# A nanobody for a heavy-metal-associated domain

Our target is a heavy-metal-associated domain-containing protein from Lacibacter, and the sequence we use may be just one domain of it.

Target: MIELFKTNVDDVSAKEYLIRLLEQFFPDCRITIDMHDCDKVLRLEGLNVQPETVKQLVREKGFHCNELH

Starting nanobody (VHH): QVQLQESGGGLVQAGDSLRLSCAASGRTSSIYVVGWFRQAPGKEREFVAGIILRNGSTHYADFVKGRFTISRDNVKNTVYLQMNSLKPEDTAVYYCAADTVDFLSTSERFFDYWGQGTQVTVSS

Modelled complex:
């Protein structure tokens, strides 16, 4: 399963931090953020991705995070 | 929940040394990184030094230029900042900060836990 989110991640350090944070909660997922995309798309691929948990974790760090369809 | 307490600040002369301590209490096993930040009057808080507790890896702000050393004592749950060759420009409140993500950031927005700060004043 693949889940996609629009974010406003604003630098490479924030990208690396958020990926590490999400890896701690979803250790079996492949997680990427496309910094060249205007939507700064966060992608999680794996089993048991919980979109509401992803949004909560990212939003708690001060970033926008909304599901893409 | 984690609590951080800084100590070791004070008034010193230019060229002197100080060692700051950051003692952690509470759920300290959840802490992966510790950093030192400082804030001079009228300035934004800035990163000074950080350490990853898992492996001891460190990172320093450019202005440190080898004068400061961060270290840890995992038995005492304490992190130290050894500050040598102090300059008047180092005058600031020094804050200990900690986080639960195993990634050392230099941005204060990524540190969840903060101490109250300890004043360091360096006179010429």
């Amino acid at each position: 399963m693949i889940e996609l989110f629009k974010t406003n991640v604003d630098d490479v350090s924030a990208k690396e931090y958020l990926i590490r944070l999400l890896e701690q909660f979803f250790p079996d997922c492949r997680i990427t953020i496309d910094m060249h995309d205007c939507d700064k798309v966060l992608r999680l691929e794996g089993l048991n991705v919980q979109p509401e948990t992803v949004k909560q974790l990212v939003r708690e760090k001060g970033f926008h995070c909304n599901e893409l369809h | 929940q984690v609590q951080l307490q800084e100590s070791g600040g004070g008034l010193v002369q230019a060229g002197d040394s100080l060692r700051l301590s950051c003692a952690a209490s509470g759920r300290t096993s959840s802490i992966y990184v510790v950093g030192w930040f400082r804030q001079a009057p009228g300035k934004e808080r800035e990163f000074v030094a950080g350490i990853i507790l898992r492996n001891g890896s460190t990172h320093y702000a450019d202005f440190v230029k080898g004068r400061f050393t961060i270290s840890r004592d995992n038995v005492k749950n304490t992190v130290y900042l050894q500050m040598n060759s102090l300059k008047p420009e180092d005058t600031a409140v020094y804050y200990c900060a900690a986080d639960t993500v195993d990634f050392l950031s230099t941005s204060e927005r990524f540190f969840d836990y903060w101490g109250q700060g300890t004043q360091v004043t360096v006179s010429s």

We number sequentially along each chain, without an antibody scheme. The site is mostly helical, taking in target residues S13, A14, E16, Y17, R20, L21, Q24, E60 and K61, with F63 in a loop. The nanobody reaches it through CDR3.

Every structure and every change in binding here comes from computation, and none from measurement. At each step, a script mutates the running best, and we compare the result with it.

## CDR3 along the helical face

We begin with R109->Q, which is predicted to be neutral. The binder's arginine forms salt bridges with target D10 and D11 and rests against F63. Glutamine gives these up and hydrogen-bonds to the backbone of target K61, which binder F110 now contacts too. The exchange seems about even, and we keep the starting design.

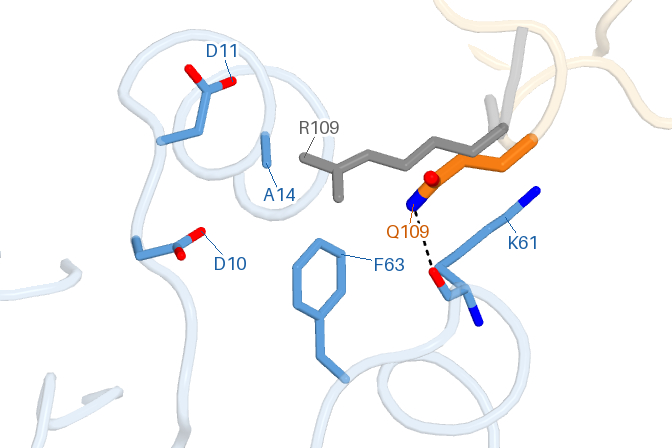
R109->Q near target D10, D11, K61 and F63, with the old side chain gray, the new one orange and target residues blue. Each close-up shows one of several predicted models, with close polar atoms joined by dashes; the text goes by what most predictions agree on, which may be fewer bonds.

Next come F103->Y and S105->Y together, and the pair is expected to reduce affinity. Binder F103 lies across target E16, Y17 and R20, while S105 only grazes S13. With both tyrosines, the complex cannot be placed reliably. Crowding is plausible, but we cannot say which mutation is responsible.

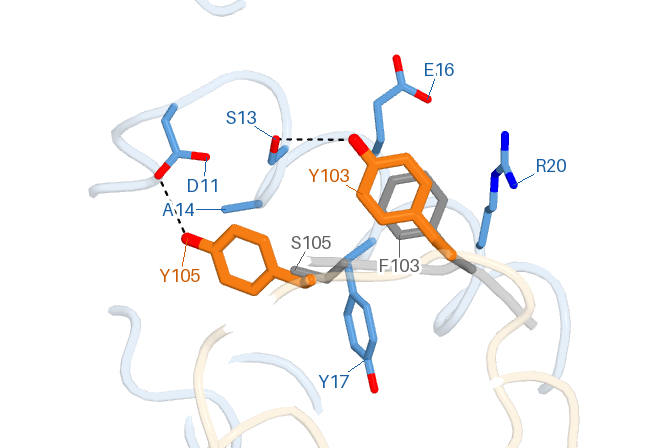
F103->Y and S105->Y near target S13, E16, Y17 and R20.

V101->M is predicted to impair binding severely. The binder's valine nestles among target Y17, R20 and L21, and the methionine variant has no dependable binding geometry. Both side chains are hydrophobic, so we might infer that this spot also selects for size and shape.

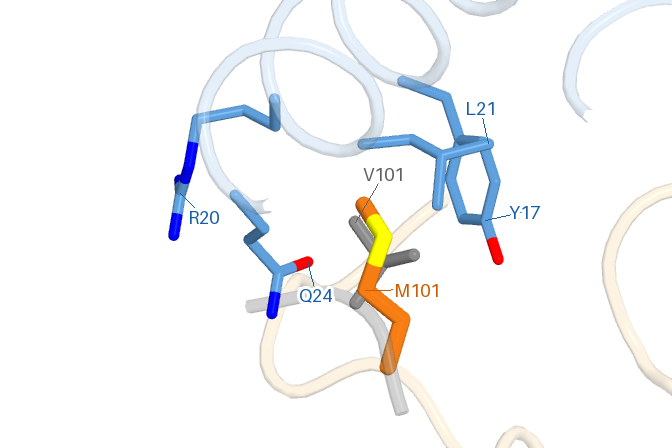
V101->M beside target Y17, R20, L21 and Q24.

Now take D102->S with F110->Y, a combination that is far inferior by the score. Binder D102 hydrogen-bonds through backbone atoms to target R20 and Q24, and F110 sits against A14, Y17 and F63. The variant's placement is uncertain, and this step alone cannot separate the two mutations.

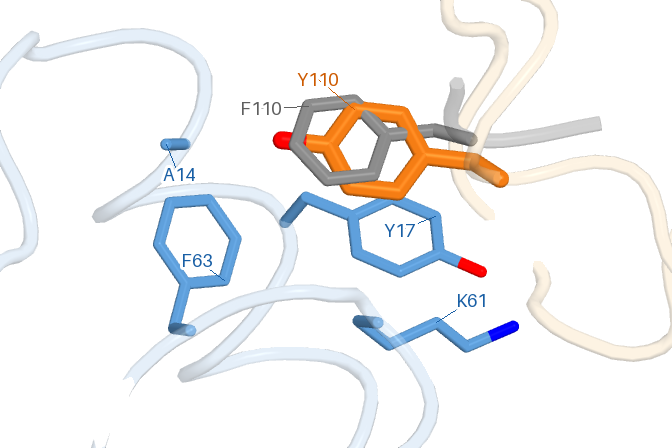
F110->Y with target A14, Y17, K61 and F63.

D99->Y with R109->W is expected to hurt badly. Binder D99 touches and hydrogen-bonds to target Y17 and forms a salt bridge with K61, while R109 pairs with D10 and D11. Large aromatics remove both charges and add bulk, and no convincing arrangement emerges. Either position could be the cause.

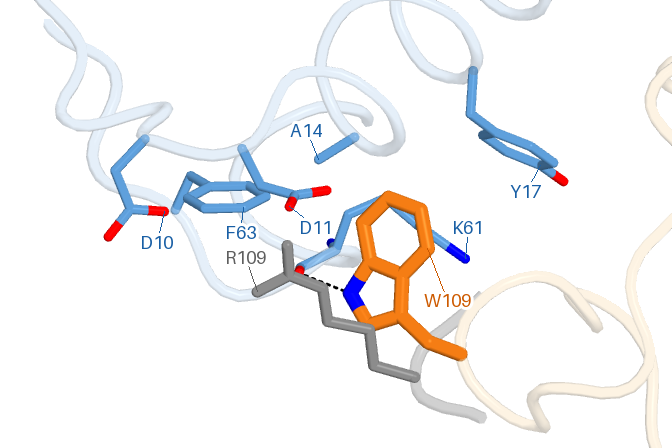
R109->W with target D10, D11, Y17, K61 and F63.

With T100->S and D102->S, the prediction is strongly deleterious. Binder T100 makes a backbone hydrogen bond to target Q24, and D102 to R20 and Q24. Serine has the same backbone atoms, yet the model no longer docks with confidence. Perhaps one or both original side chains help hold the loop in shape.

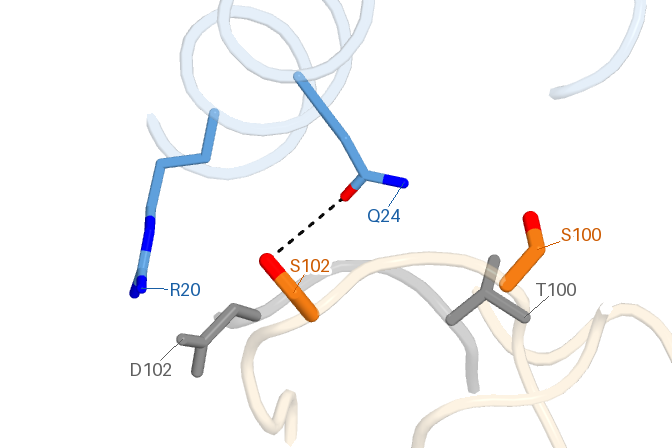
T100->S and D102->S beside target R20 and Q24.

R109->T, on its own, is expected to reduce affinity. The arginine's contacts with target D10, D11 and F63 give way to an unresolved placement. Glutamine loses the charge too and is tolerated, so the trouble may be threonine's short, branched shape.

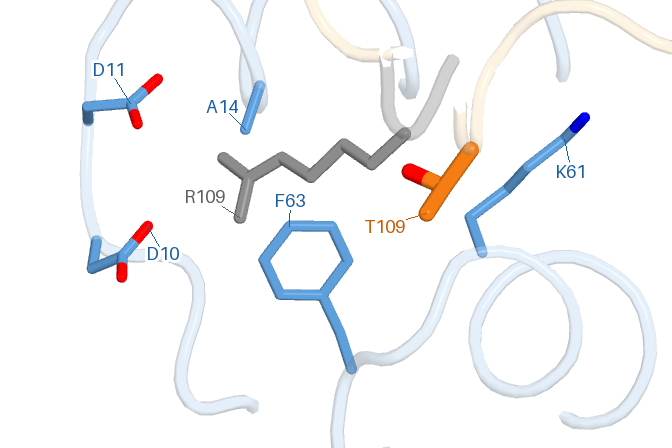
R109->T near target D10, D11, K61 and F63.

Pairing V101->D with F110->L is predicted to impair binding greatly, and leaves no trustworthy model of the complex. One mutation puts a charge where valine meets target Y17, R20 and L21. The other removes the ring that meets A14, Y17 and F63. Either could be costly, and we still have the starting design as our running best.

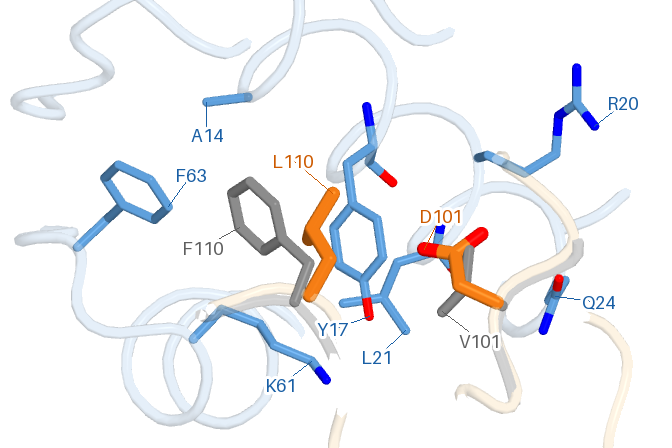
V101->D and F110->L, laid onto the earlier design's pose, with target Y17, R20, L21 and F63.

## The edge at target S13

S105->M is expected to enhance affinity. Where the binder's serine only brushes target S13, methionine lies against both S13 and Y17, and binder F103 now reaches S13 as well. D102 loses its backbone bond to target Q24, and R109 its salt bridges to D10 and D11. The added packing from a flexible, nonpolar side chain apparently outweighs those losses. We carry M105 forward.

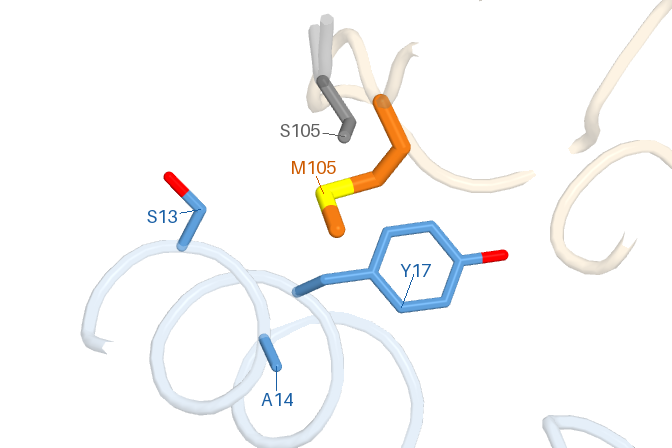
S105->M with target S13, A14 and Y17.

## The side facing target K61 and F63

S107->R leaves the score about where it is. The binder's serine has no lasting contact with the target, and arginine merely skims F63, while binder V101 loses touch with target R20. The longer side chain seems to find little to hold, so we keep serine.

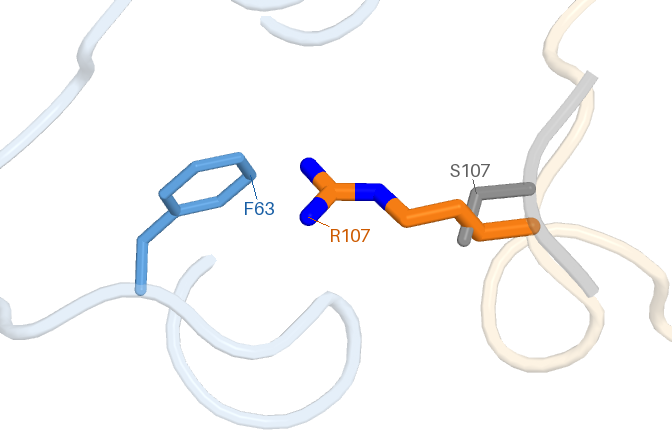
S107->R near target F63.

R109->Q together with F110->Y is predicted to be beneficial. In the running best, binder R109 already hydrogen-bonds to the backbone of target K61, and glutamine does the same. Tyrosine, like phenylalanine, makes backbone hydrogen bonds with Y17 and K61 and fits against Y17, K61 and F63. These unchanged contacts do not explain the gain.

Both mutations join M105 in the running best. Notice that Y110 is acceptable here, which casts suspicion on D102->S in their earlier pairing, although the background differs.

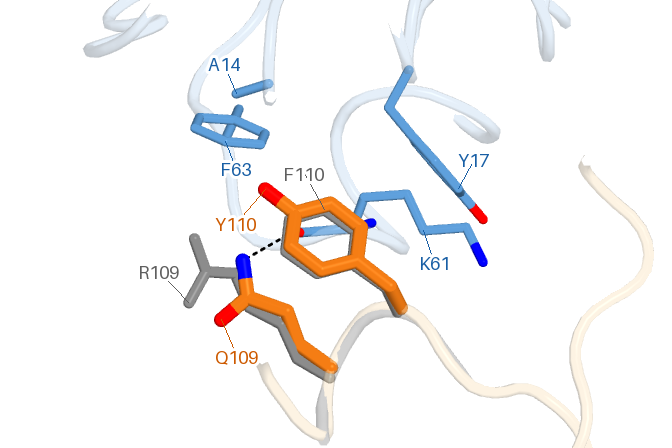
R109->Q and F110->Y with target A14, Y17, K61 and F63.

From there, Q109->E is inferior by the score. The hydrogen bond to the backbone of target K61 gives way to a glancing contact, and binder Y110 loses its own backbone bond to K61. You might expect glutamate to suit a lysine. But arginine and glutamine can donate a hydrogen bond to a backbone carbonyl, and glutamate cannot, which may be the difference.

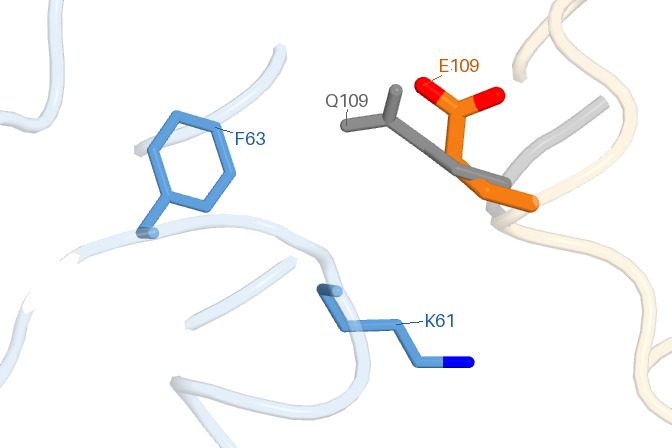
Q109->E beside target K61 and F63.

The reversion Y110->F is predicted to be roughly neutral. The ring still meets target Y17, K61 and F63, and the backbone bond to Y17 survives, though both this residue and binder Q109 lose their hydrogen bonds to K61. The hydroxyl therefore seems dispensable, and we cannot credit it with the earlier gain. Y110 stays in the running best.

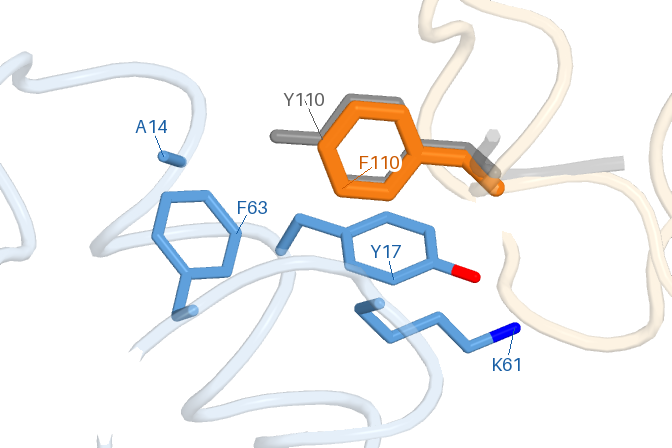
Y110->F with target A14, Y17, K61 and F63.

## Around target Y17 and its neighbors

F103->D is expected to reduce affinity sharply. The binder's ring covers target S13, E16, Y17 and R20. Aspartate keeps only the Y17 contact and brings its negative charge close to E16. Lost packing and charge repulsion probably both contribute.

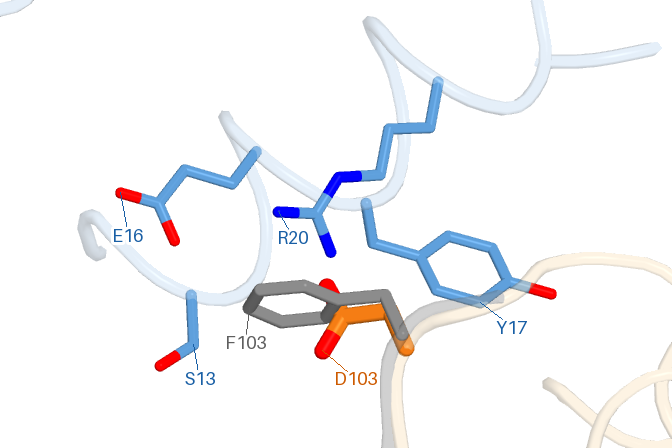
F103->D with target S13, E16, Y17 and R20.

V101->G is predicted to be highly deleterious. In the running best, this valine contacts target Y17 and L21, and with glycine the docking becomes unreliable. Removing the side chain probably leaves a gap and loosens the loop. Together with the methionine result, this suggests a need for compact hydrophobic bulk.

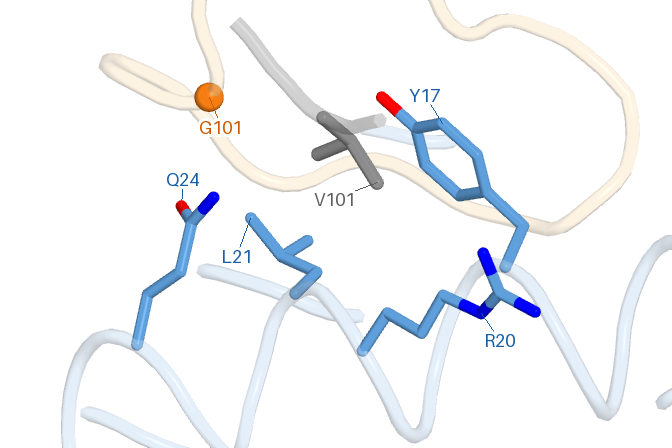
V101->G, laid onto the earlier design's pose, with target Y17, R20, L21 and Q24.

Back at binder position 109, Q109->Y is expected to hurt a great deal. Glutamine's hydrogen bond to the backbone of target K61 disappears, and tyrosine makes no consistent contact in return. Its rigid ring may be unable to present a donor where arginine and glutamine can.

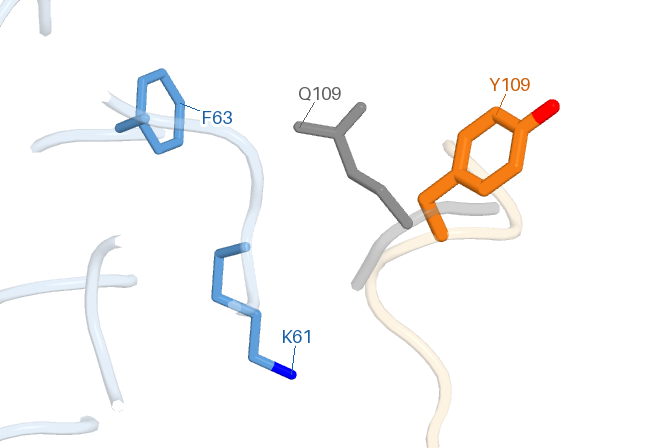
Q109->Y near target K61 and F63.

F103->L is predicted to improve binding. Leucine keeps the ring's contacts with target E16, Y17 and R20 and gives up S13. It remains nonpolar, unlike aspartate, and may simply fit more comfortably, though the contacts alone do not account for the improvement. L103 enters the running best.

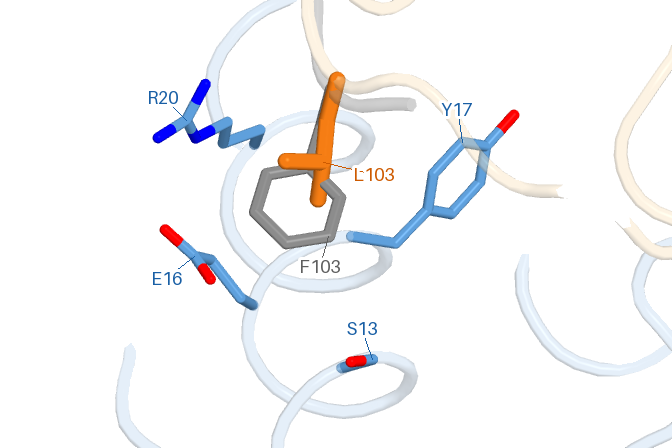
F103->L with target S13, E16, Y17 and R20.

D102->Y is far inferior by the score. The binder's aspartate has a backbone hydrogen bond to target R20, and the tyrosine variant yields no credible placement. Both serine-containing pairs also fare badly, so aspartate may support the loop's shape or complement the nearby arginine's charge. We keep D102.

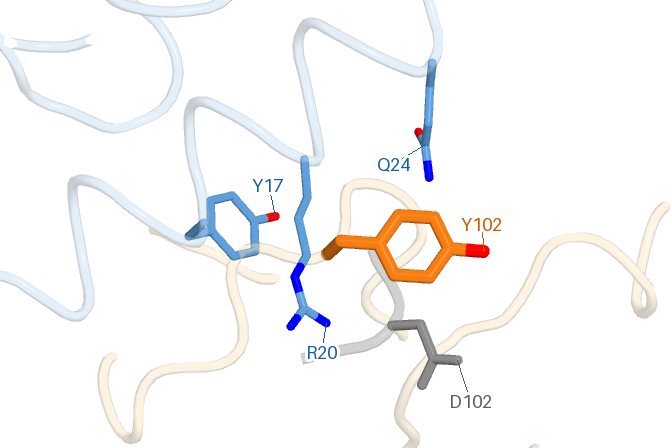
D102->Y, laid onto the earlier design's pose, with target Y17, R20 and Q24.

## The whole interface

The best design overall carries F103->L, S105->M, R109->Q and F110->Y. It is predicted to bind far better than the starting nanobody, with moderate confidence in the modelled interface.

Final nanobody: QVQLQESGGGLVQAGDSLRLSCAASGRTSSIYVVGWFRQAPGKEREFVAGIILRNGSTHYADFVKGRFTISRDNVKNTVYLQMNSLKPEDTAVYYCAADTVDLLMTSEQYFDYWGQGTQVTVSS

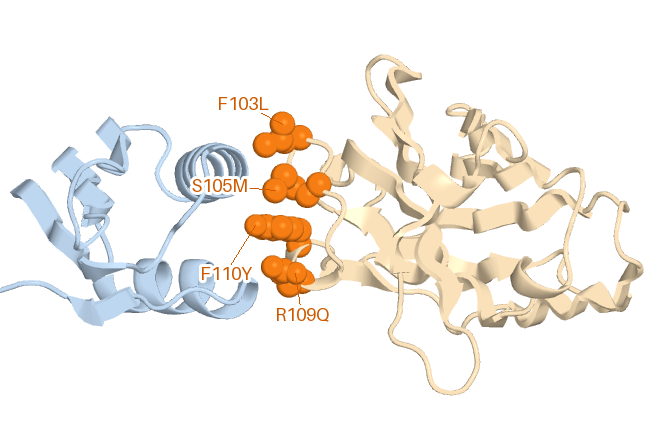
The final complex, with the target pale blue, the binder pale orange and side chains that differ from the start as orange spheres.

So what does this target want? The predictions favor a CDR3 that surrounds target Y17 with well-fitted, largely nonpolar side chains. On the binder, that means a compact valine at 101 reaching L21, leucine at 103 across E16 and R20, and methionine at 105 toward S13. An aromatic ring at 110, either tyrosine or phenylalanine, extends the packing to K61 and F63.

Around that core, the favored design keeps binder T100 and D102, with their backbone bonds to target Q24 and R20. It also keeps D99, hydrogen-bonded to Y17, and D112, paired with K61, although D99 and T100 are never changed alone and D112 is untested. Position 109 appears to suit a flexible hydrogen-bond donor such as glutamine, which in the final model simply rests against K61. Salt bridges to target D10 and D11 seem optional.

The predictions argue against lengthening or removing the binder's side chain at 101, replacing the aspartate at 102, putting a negative charge at 103 beside target E16, and placing threonine, glutamate or tyrosine at 109.